Designing a nanobody against charged multivesicular body protein 1a

The target is charged multivesicular body protein 1a from Plagiorchiida, possibly just one domain of it: MVSVVRKQKYRIQRDINALQLQNKRVTADIKKRAKDGRLDEAKILARELVNSRKAVSRLYAAGAHLDCIISELNYQATTSKLTNSIQSATSVMKSMSALMKVSP

The starting binder is a nanobody of 116 residues: QVQLVESGGGLVQPGGRLRLSCAASGFTDSIFKMQWYRQSPGTERELVAAIMTFSGYTDYGDSVKGRFTISRDNAKTTVYLEMNSLKPEDTATYYCSAVTEDGTYWGRGTQVTVSS

Computed backbone of the complex, before any changes:
């Protein structure tokens, strides 16, 4: 369970890194197209950039949620609280469905 | 030769459903994100849904959240948009988009018309 959640955290970080690199390139491309008078193209790229920055913020939030899940799973493993194991696993799976791709 | 080919558009009644597909081919660089945008005449192009390549994390525009679902088939580099509870306001040209290291690529779009 913890290893699966950690792997998803790494995948989220890879997405963040890729988007941030692309955002820098899109920013430069917007400036070039605006300088060249291609304002309609620059507006489309600007909208994409705004949406991409929002996605980065949401991915950071998803990563923080996974950190909380990892901390809870480590706490349960350390304390050996068997009575909550089934309920905790169900709650983790629901949270992971919202934050991770776990279906085929 | 890079291609994005949308399919599945058409005419549907309000409350109906459609499934759009976008097949990506010819990409030599990794695709970081695949997404759907839409545009109606007289409006600006707006984000409908996006899916991140590494995590599979999905994001949706506010007006379609809960009604539309984006998914993908990694084996065929195909992305889907399941559109449920369609409204006349969903009438638009839907564009598939792939974001790569070299830039953002767009398909030519598929028309979705929701009318009684």
């Amino acid at each position: 369970m913890v290893s699966v959640v950690r792997k998803q955290k790494y995948r989220i970080q890879r997405d963040i890194n890729a988007l941030q690199l692309q955002n820098k390139r899109v920013t430069a491309d917007i400036k070039k197209r605006a300088k060249d008078g291609r304002l309609d193209e620059a507006k489309i790229l600007a909208r994409e950039l705004v949406n991409s920055r929002k996605a980065v913020s949401r991915l950071y939030a998803a990563g923080a949620h996974l950190d909380c899940i990892i901390s809870e799973l480590n706490y349960q493993a350390t304390t050996s609280k068997l009575t909550n194991s089934i309920q905790s696993a169900t709650s983790v799976m629901k949270s992971m469905s919202a934050l991770m791709k776990v279906s085929p | 030769q890079v291609q994005l080919v949308e399919s599945g558009g058409g005419l549907v009644q309000p409350g109906g459903r459609l499934r759009l597909s976008c097949a990506a081919s010819g990409f030599t660089d990794s695709i970081f994100k695949m997404q759907w945008y839409r545009q109606s005449p007289g409006t600006e192009r707006e984000l409908v849904a996006a899916i991140m390549t590494f995590s599979g994390y999905t994001d949706y525009g506010d007006s379609v959240k809960g009604r539309f679902t984006i998914s993908r088939d990694n084996a065929k580099t195909t992305v889907y948009l399941e559109m449920n509870s369609l409204k006349p306001e969903d009438t638009a040209t839907y564009y598939c988009s792939a974001v790569t290291e070299d830039g953002t690529y767009w398909g030519r779009g598929t028309q979705v018309t929701v009318s009684s």

The site is helical, with one stretch from target Gln8 to Val26 and another from Lys43 to Ala62. It mixes charged residues such as Asp15, Glu48 and Arg58 with hydrophobic ones such as Leu19, Leu45 and Leu59. Numbering runs sequentially along each chain, without an antibody scheme. All structures and binding effects here are inferred by computation, not observed. Each trial makes one substitution in the template, the best binder so far.

Binder Ser55, in CDR2, packs against target Arg11 and Ile12, hydrogen-bonds to Asp15, and makes backbone hydrogen bonds with Gln8 and Asp15. What does S55K do?

Prediction: The modelled interface deteriorates sharply, and no reliable binding arrangement emerges. Lysine is probably too long for this closely surrounded position.

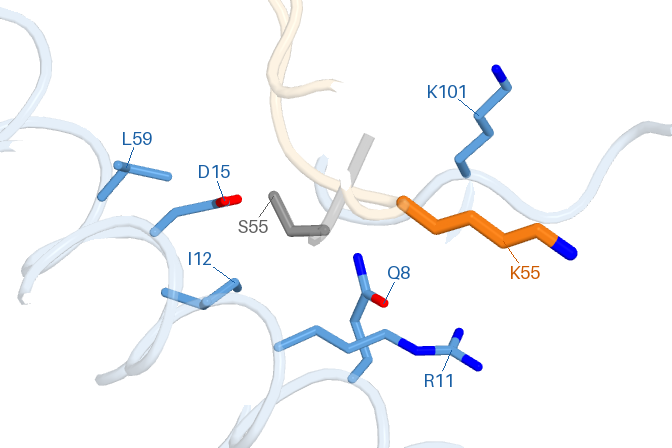
S55K overlaid on the template's pose near target Gln8, Arg11, Ile12 and Asp15, with the old side chain gray, the new one orange and target residues blue. In every panel, a dashed line is a polar contact in that particular model; the discussion ignores those that don't recur across predictions.

In CDR1, binder Phe32 rests on target Ala18. How does F32Q fare?

Prediction: It outperforms the template in silico and replaces it. Gln32 still rests on Ala18, so the contacts do not explain the gain.

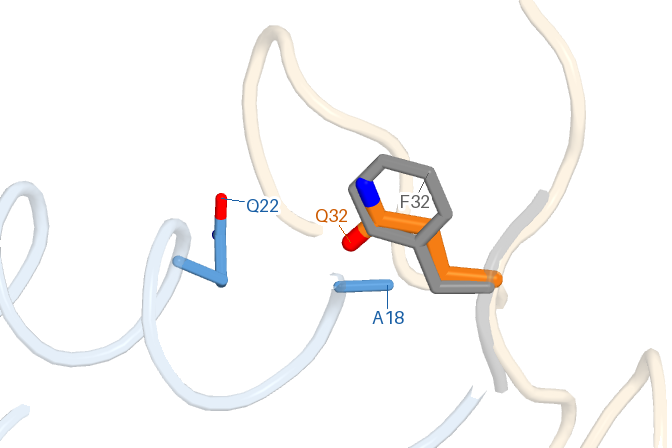
F32Q beside target Ala18 and Gln22.

What follows from S55E, which puts an acid where the binder's serine meets target Arg11 and Asp15?

Prediction: It is predicted to be very harmful, leaving the binder's placement uncertain. Any attraction to Arg11 may be outweighed by crowding and repulsion from Asp15.

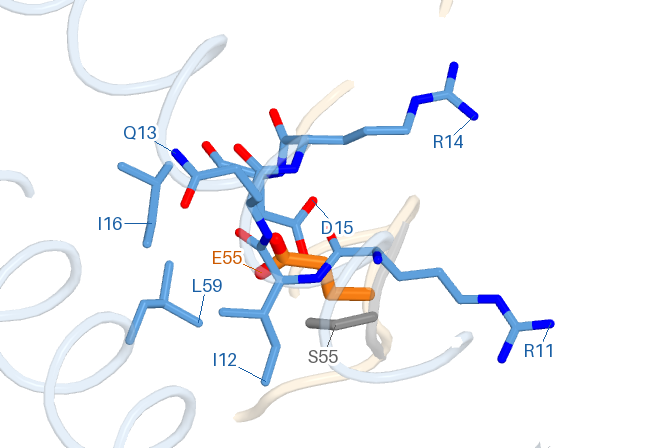
S55E overlaid on the template's pose, with target Arg11, Ile12 and Asp15.

Binder Asp59, in CDR2, lies against target Arg58 and forms a salt bridge with it. What is the effect of D59A?

Prediction: The modelled interaction gets much weaker, with no dependable pose. Alanine may be too short and nonpolar to engage this patch.

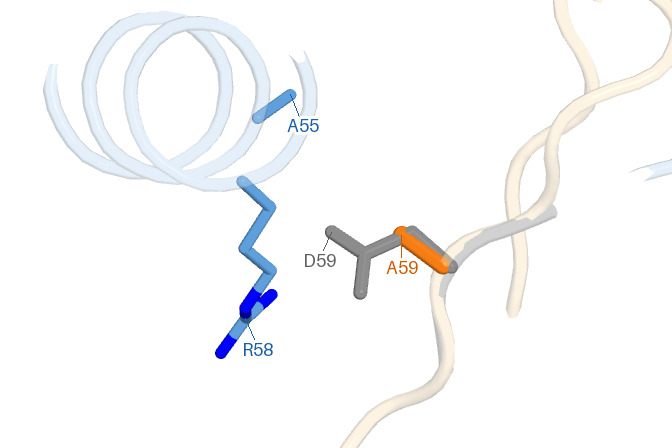
D59A overlaid on the template's pose, with target Ala55 and Arg58.

Binder Gly56, also in CDR2, only grazes target Asp15 and Lys101. How does G56S compare?

Prediction: It badly underperforms in silico and finds no convincing fit. Such faint contacts explain little, but the loop may need a backbone shape that glycine adopts most easily.

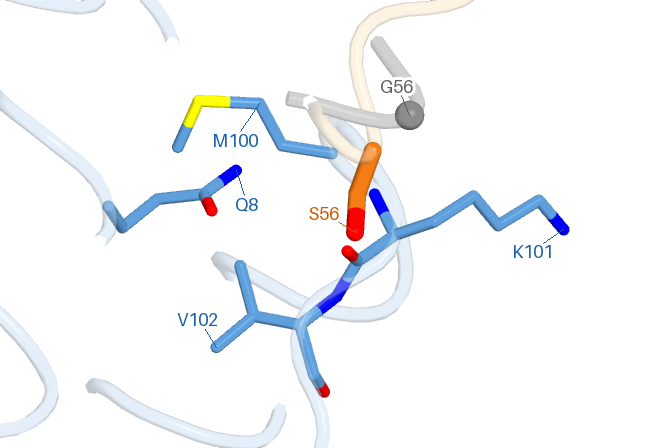
G56S overlaid on the template's pose, near target Gln8 and Lys101.

Binder Lys33, in CDR1, packs against target Leu19. What happens with the aromatic substitution K33F?

Prediction: The modelled interface deteriorates greatly, and the docking becomes unreliable. Although leucine is a natural partner for a ring, this position may need lysine's flexibility or charge.

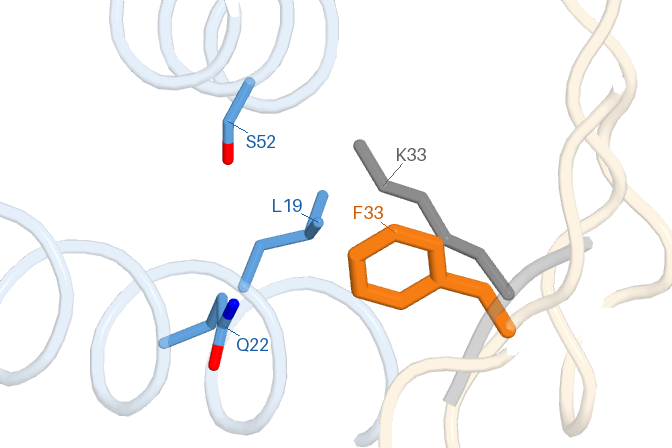
K33F with target Leu19, Gln22 and Ser52.

In CDR3, binder Val99 sits against target Gln22. What does the larger side chain of V99L bring?

Prediction: It is predicted to be harmful. Leucine still touches Gln22, binder Thr100 and Glu101 gain backbone hydrogen bonds to that residue, and binder Gln35 bonds to target Glu48. These additions do not account for the decline.

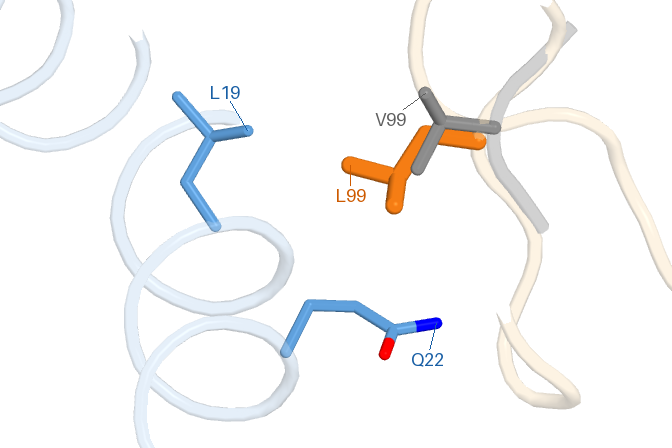
V99L with target Leu19 and Gln22.

S55D keeps the side chain short where binder Ser55 hydrogen-bonds to target Asp15. How does it do?

Prediction: The modelled interaction gets far weaker, and no pose can be trusted. Swapping a hydroxyl for a carboxylate probably sets two negative charges against each other.

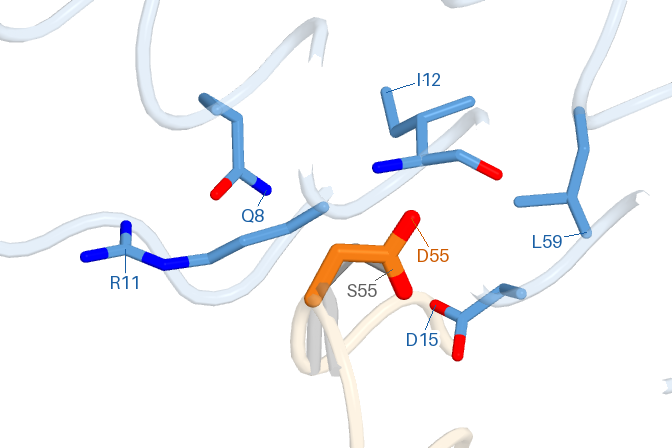
S55D overlaid on the template's pose, with target Arg11, Ile12 and Asp15.

In the template, binder Glu101 of CDR3 has a backbone hydrogen bond with target Arg25. What does E101D change?

Prediction: It is predicted to be harmless but no better, so Glu101 stays. The bond persists, as suits a contact that depends little on side-chain length.

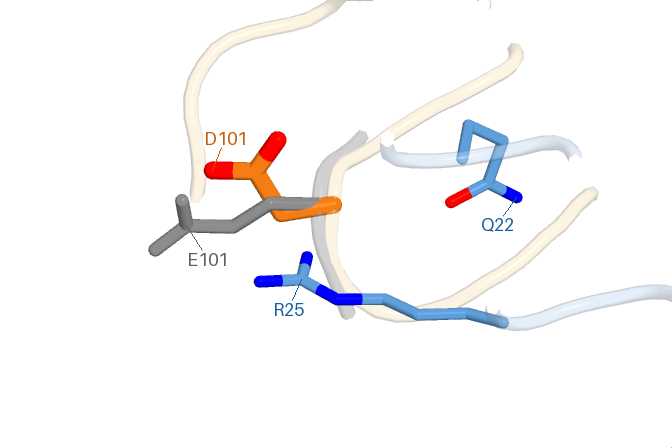
E101D with target Gln22 and Arg25.

V99S puts a small polar residue where the binder's valine meets target Gln22. What results?

Prediction: The modelled interface holds about level, and the template stands. Serine hardly reaches Gln22, while binder Gln32 gains a hydrogen bond to it. Either that compensates or valine contributes little.

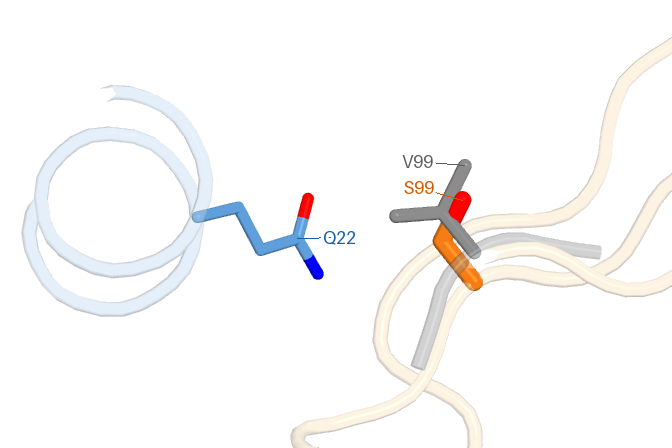
V99S beside target Gln22.

Binder Gln32 lies on target Ala18. What comes of shortening it with Q32N?

Prediction: The two perform alike in silico, and Gln32 is kept. Asparagine still touches Ala18, suggesting that either amide serves. Binder Lys33, Gln35 and Tyr37 gain polar contacts with target Glu48, while binder Tyr57 loses its packing against target Leu99.

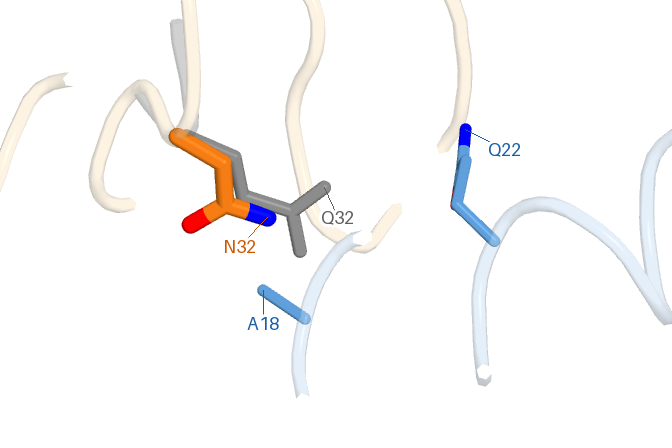
Q32N with target Ala18 and Gln22.

S55A removes just the hydroxyl from the binder serine that bonds to target Asp15 and touches Arg11 and Ile12. What is the outcome?

Prediction: It is predicted to be severely harmful, with no credible complex. Alanine adds neither bulk nor charge, so the hydroxyl itself appears to matter.

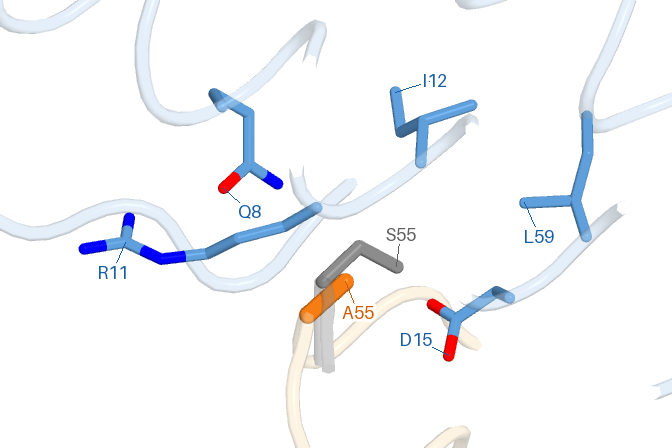
S55A overlaid on the template's pose, with target Arg11, Ile12 and Asp15.

How does V99Y perform, with an aromatic ring in place of the binder valine that touches target Gln22?

Prediction: The modelled interface improves, and this variant becomes the template. Tyr99 packs against target Leu19, Gln22 and Ser52 and hydrogen-bonds to Asn23. Binder Thr100 gains a backbone bond to Gln22, while binder Met52 leaves Leu19. Tyrosine probably succeeds by spanning both stretches of the site and ending in a polar tip, a combination that leucine and serine lack.

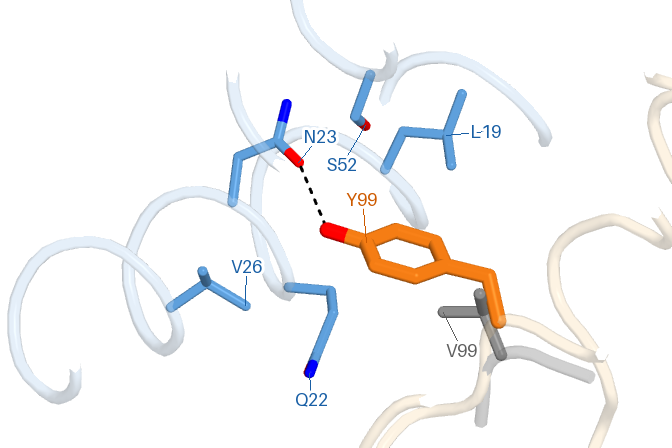
V99Y among target Leu19, Gln22, Asn23, Val26 and Ser52.

Binder Thr104, in CDR3, both touches and hydrogen-bonds to target Glu48. What does T104L do?

Prediction: The modelled interaction gets much stronger, and the substitution joins the template. Leu104 gives up the hydrogen bond but packs against target Leu45 as well as Glu48. Binder Lys33 now forms a salt bridge with Glu48 and touches Ser52, and binder Gln35 also bonds to Glu48. The likely benefit is covering hydrophobic surface while other residues satisfy the acid.

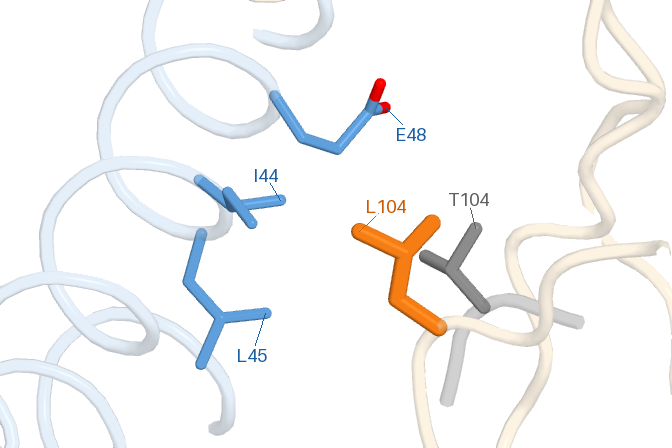
T104L with target Ile44, Leu45 and Glu48.

Binder Ser55 still bonds to target Gln8 and Asp15. What happens with the rigid ring of S55P?

Prediction: It underperforms by a wide margin in silico, without a well-defined pose. Proline has neither a hydroxyl nor a backbone NH, so it probably cannot sustain serine's hydrogen bonds.

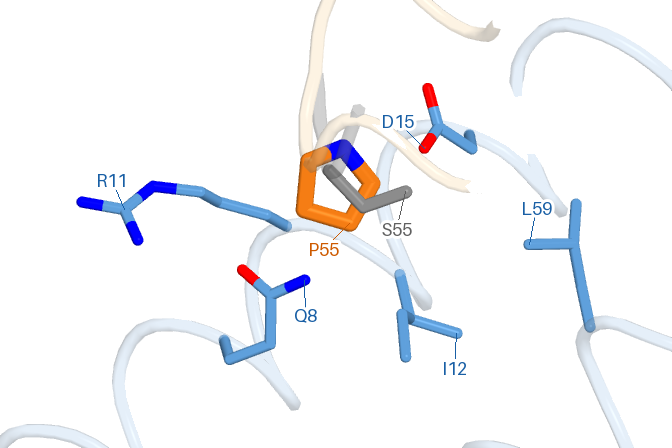
S55P overlaid on the template's pose, with target Gln8, Arg11, Ile12 and Asp15.

D59Q places a neutral amide where binder Asp59 pairs with target Arg58. How does it compare?

Prediction: The modelled interaction is about unchanged, and Asp59 remains. Glutamine trades the Arg58 contacts for a hydrogen bond to the backbone of target Asn51 and packing on Ala55. The salt bridge thus seems replaceable if the side chain finds other partners, as alanine presumably cannot.

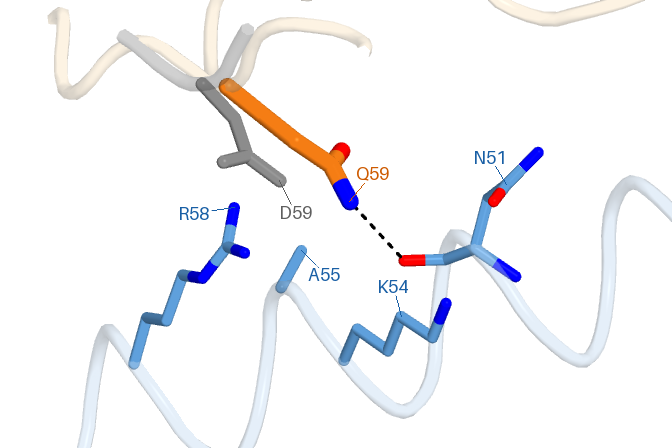
D59Q with target Asn51, Ala55 and Arg58.

Binder Leu104 lies against target Leu45 and Glu48. What is the effect of L104D?

Prediction: The modelled interface deteriorates markedly and the binder shifts, so Leu104 stays. Asp104 only brushes target Gln22. Binder Lys33 loses Glu48 and Ser52, and binder Gln35 loses Glu48. New contacts from binder Arg45 to Glu48, Met52 to Leu19 and Tyr99 to Arg25 do not make up for this. Aspartate is probably repelled by Glu48 and poorly suited to Leu45.

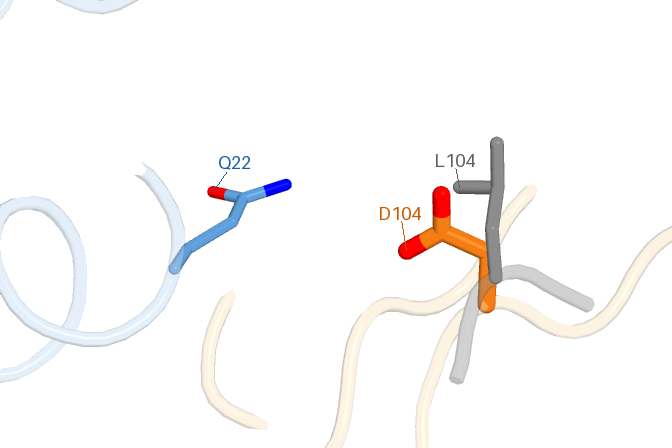
L104D near target Gln22, with the earlier binder overlaid on the new pose.

The best design carries F32Q, V99Y and T104L, and it far outperforms the starting binder in silico, with a confidently modelled interface: QVQLVESGGGLVQPGGRLRLSCAASGFTDSIQKMQWYRQSPGTERELVAAIMTFSGYTDYGDSVKGRFTISRDNAKTTVYLEMNSLKPEDTATYYCSAYTEDGLYWGRGTQVTVSS

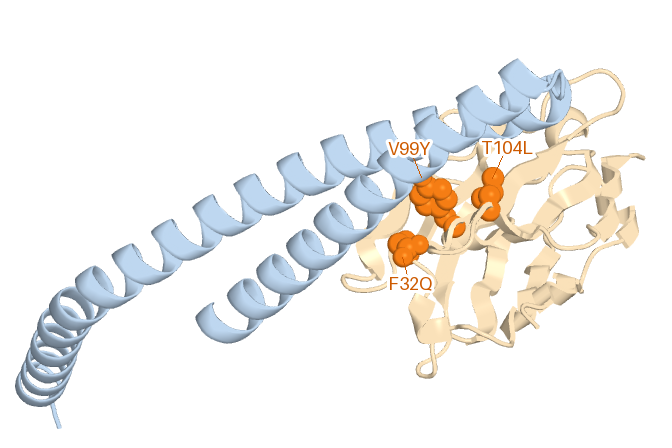
The whole complex, with the target pale blue, the binder pale orange and side chains that differ from the start as orange spheres.

For this target, the predictions favor keeping the CDR2 anchor around target Asp15, where binder Phe54 packs, Ser55 supplies a small hydroxyl and Gly56 has no side chain. Binder position 59 does best with a polar side chain that reaches the target, either aspartate or glutamine. In CDR3, they favor tyrosine at 99, reaching target Leu19, Asn23 and Ser52, and hydrophobic leucine at 104 against target Leu45. Binder Lys33, Gln35 and Tyr37 give target Glu48 its polar partners. An amide suits binder position 32, and either acid serves at 101. The predictions argue against replacing binder Ser55 or Gly56, and against phenylalanine at 33, alanine at 59, leucine at 99 or aspartate at 104.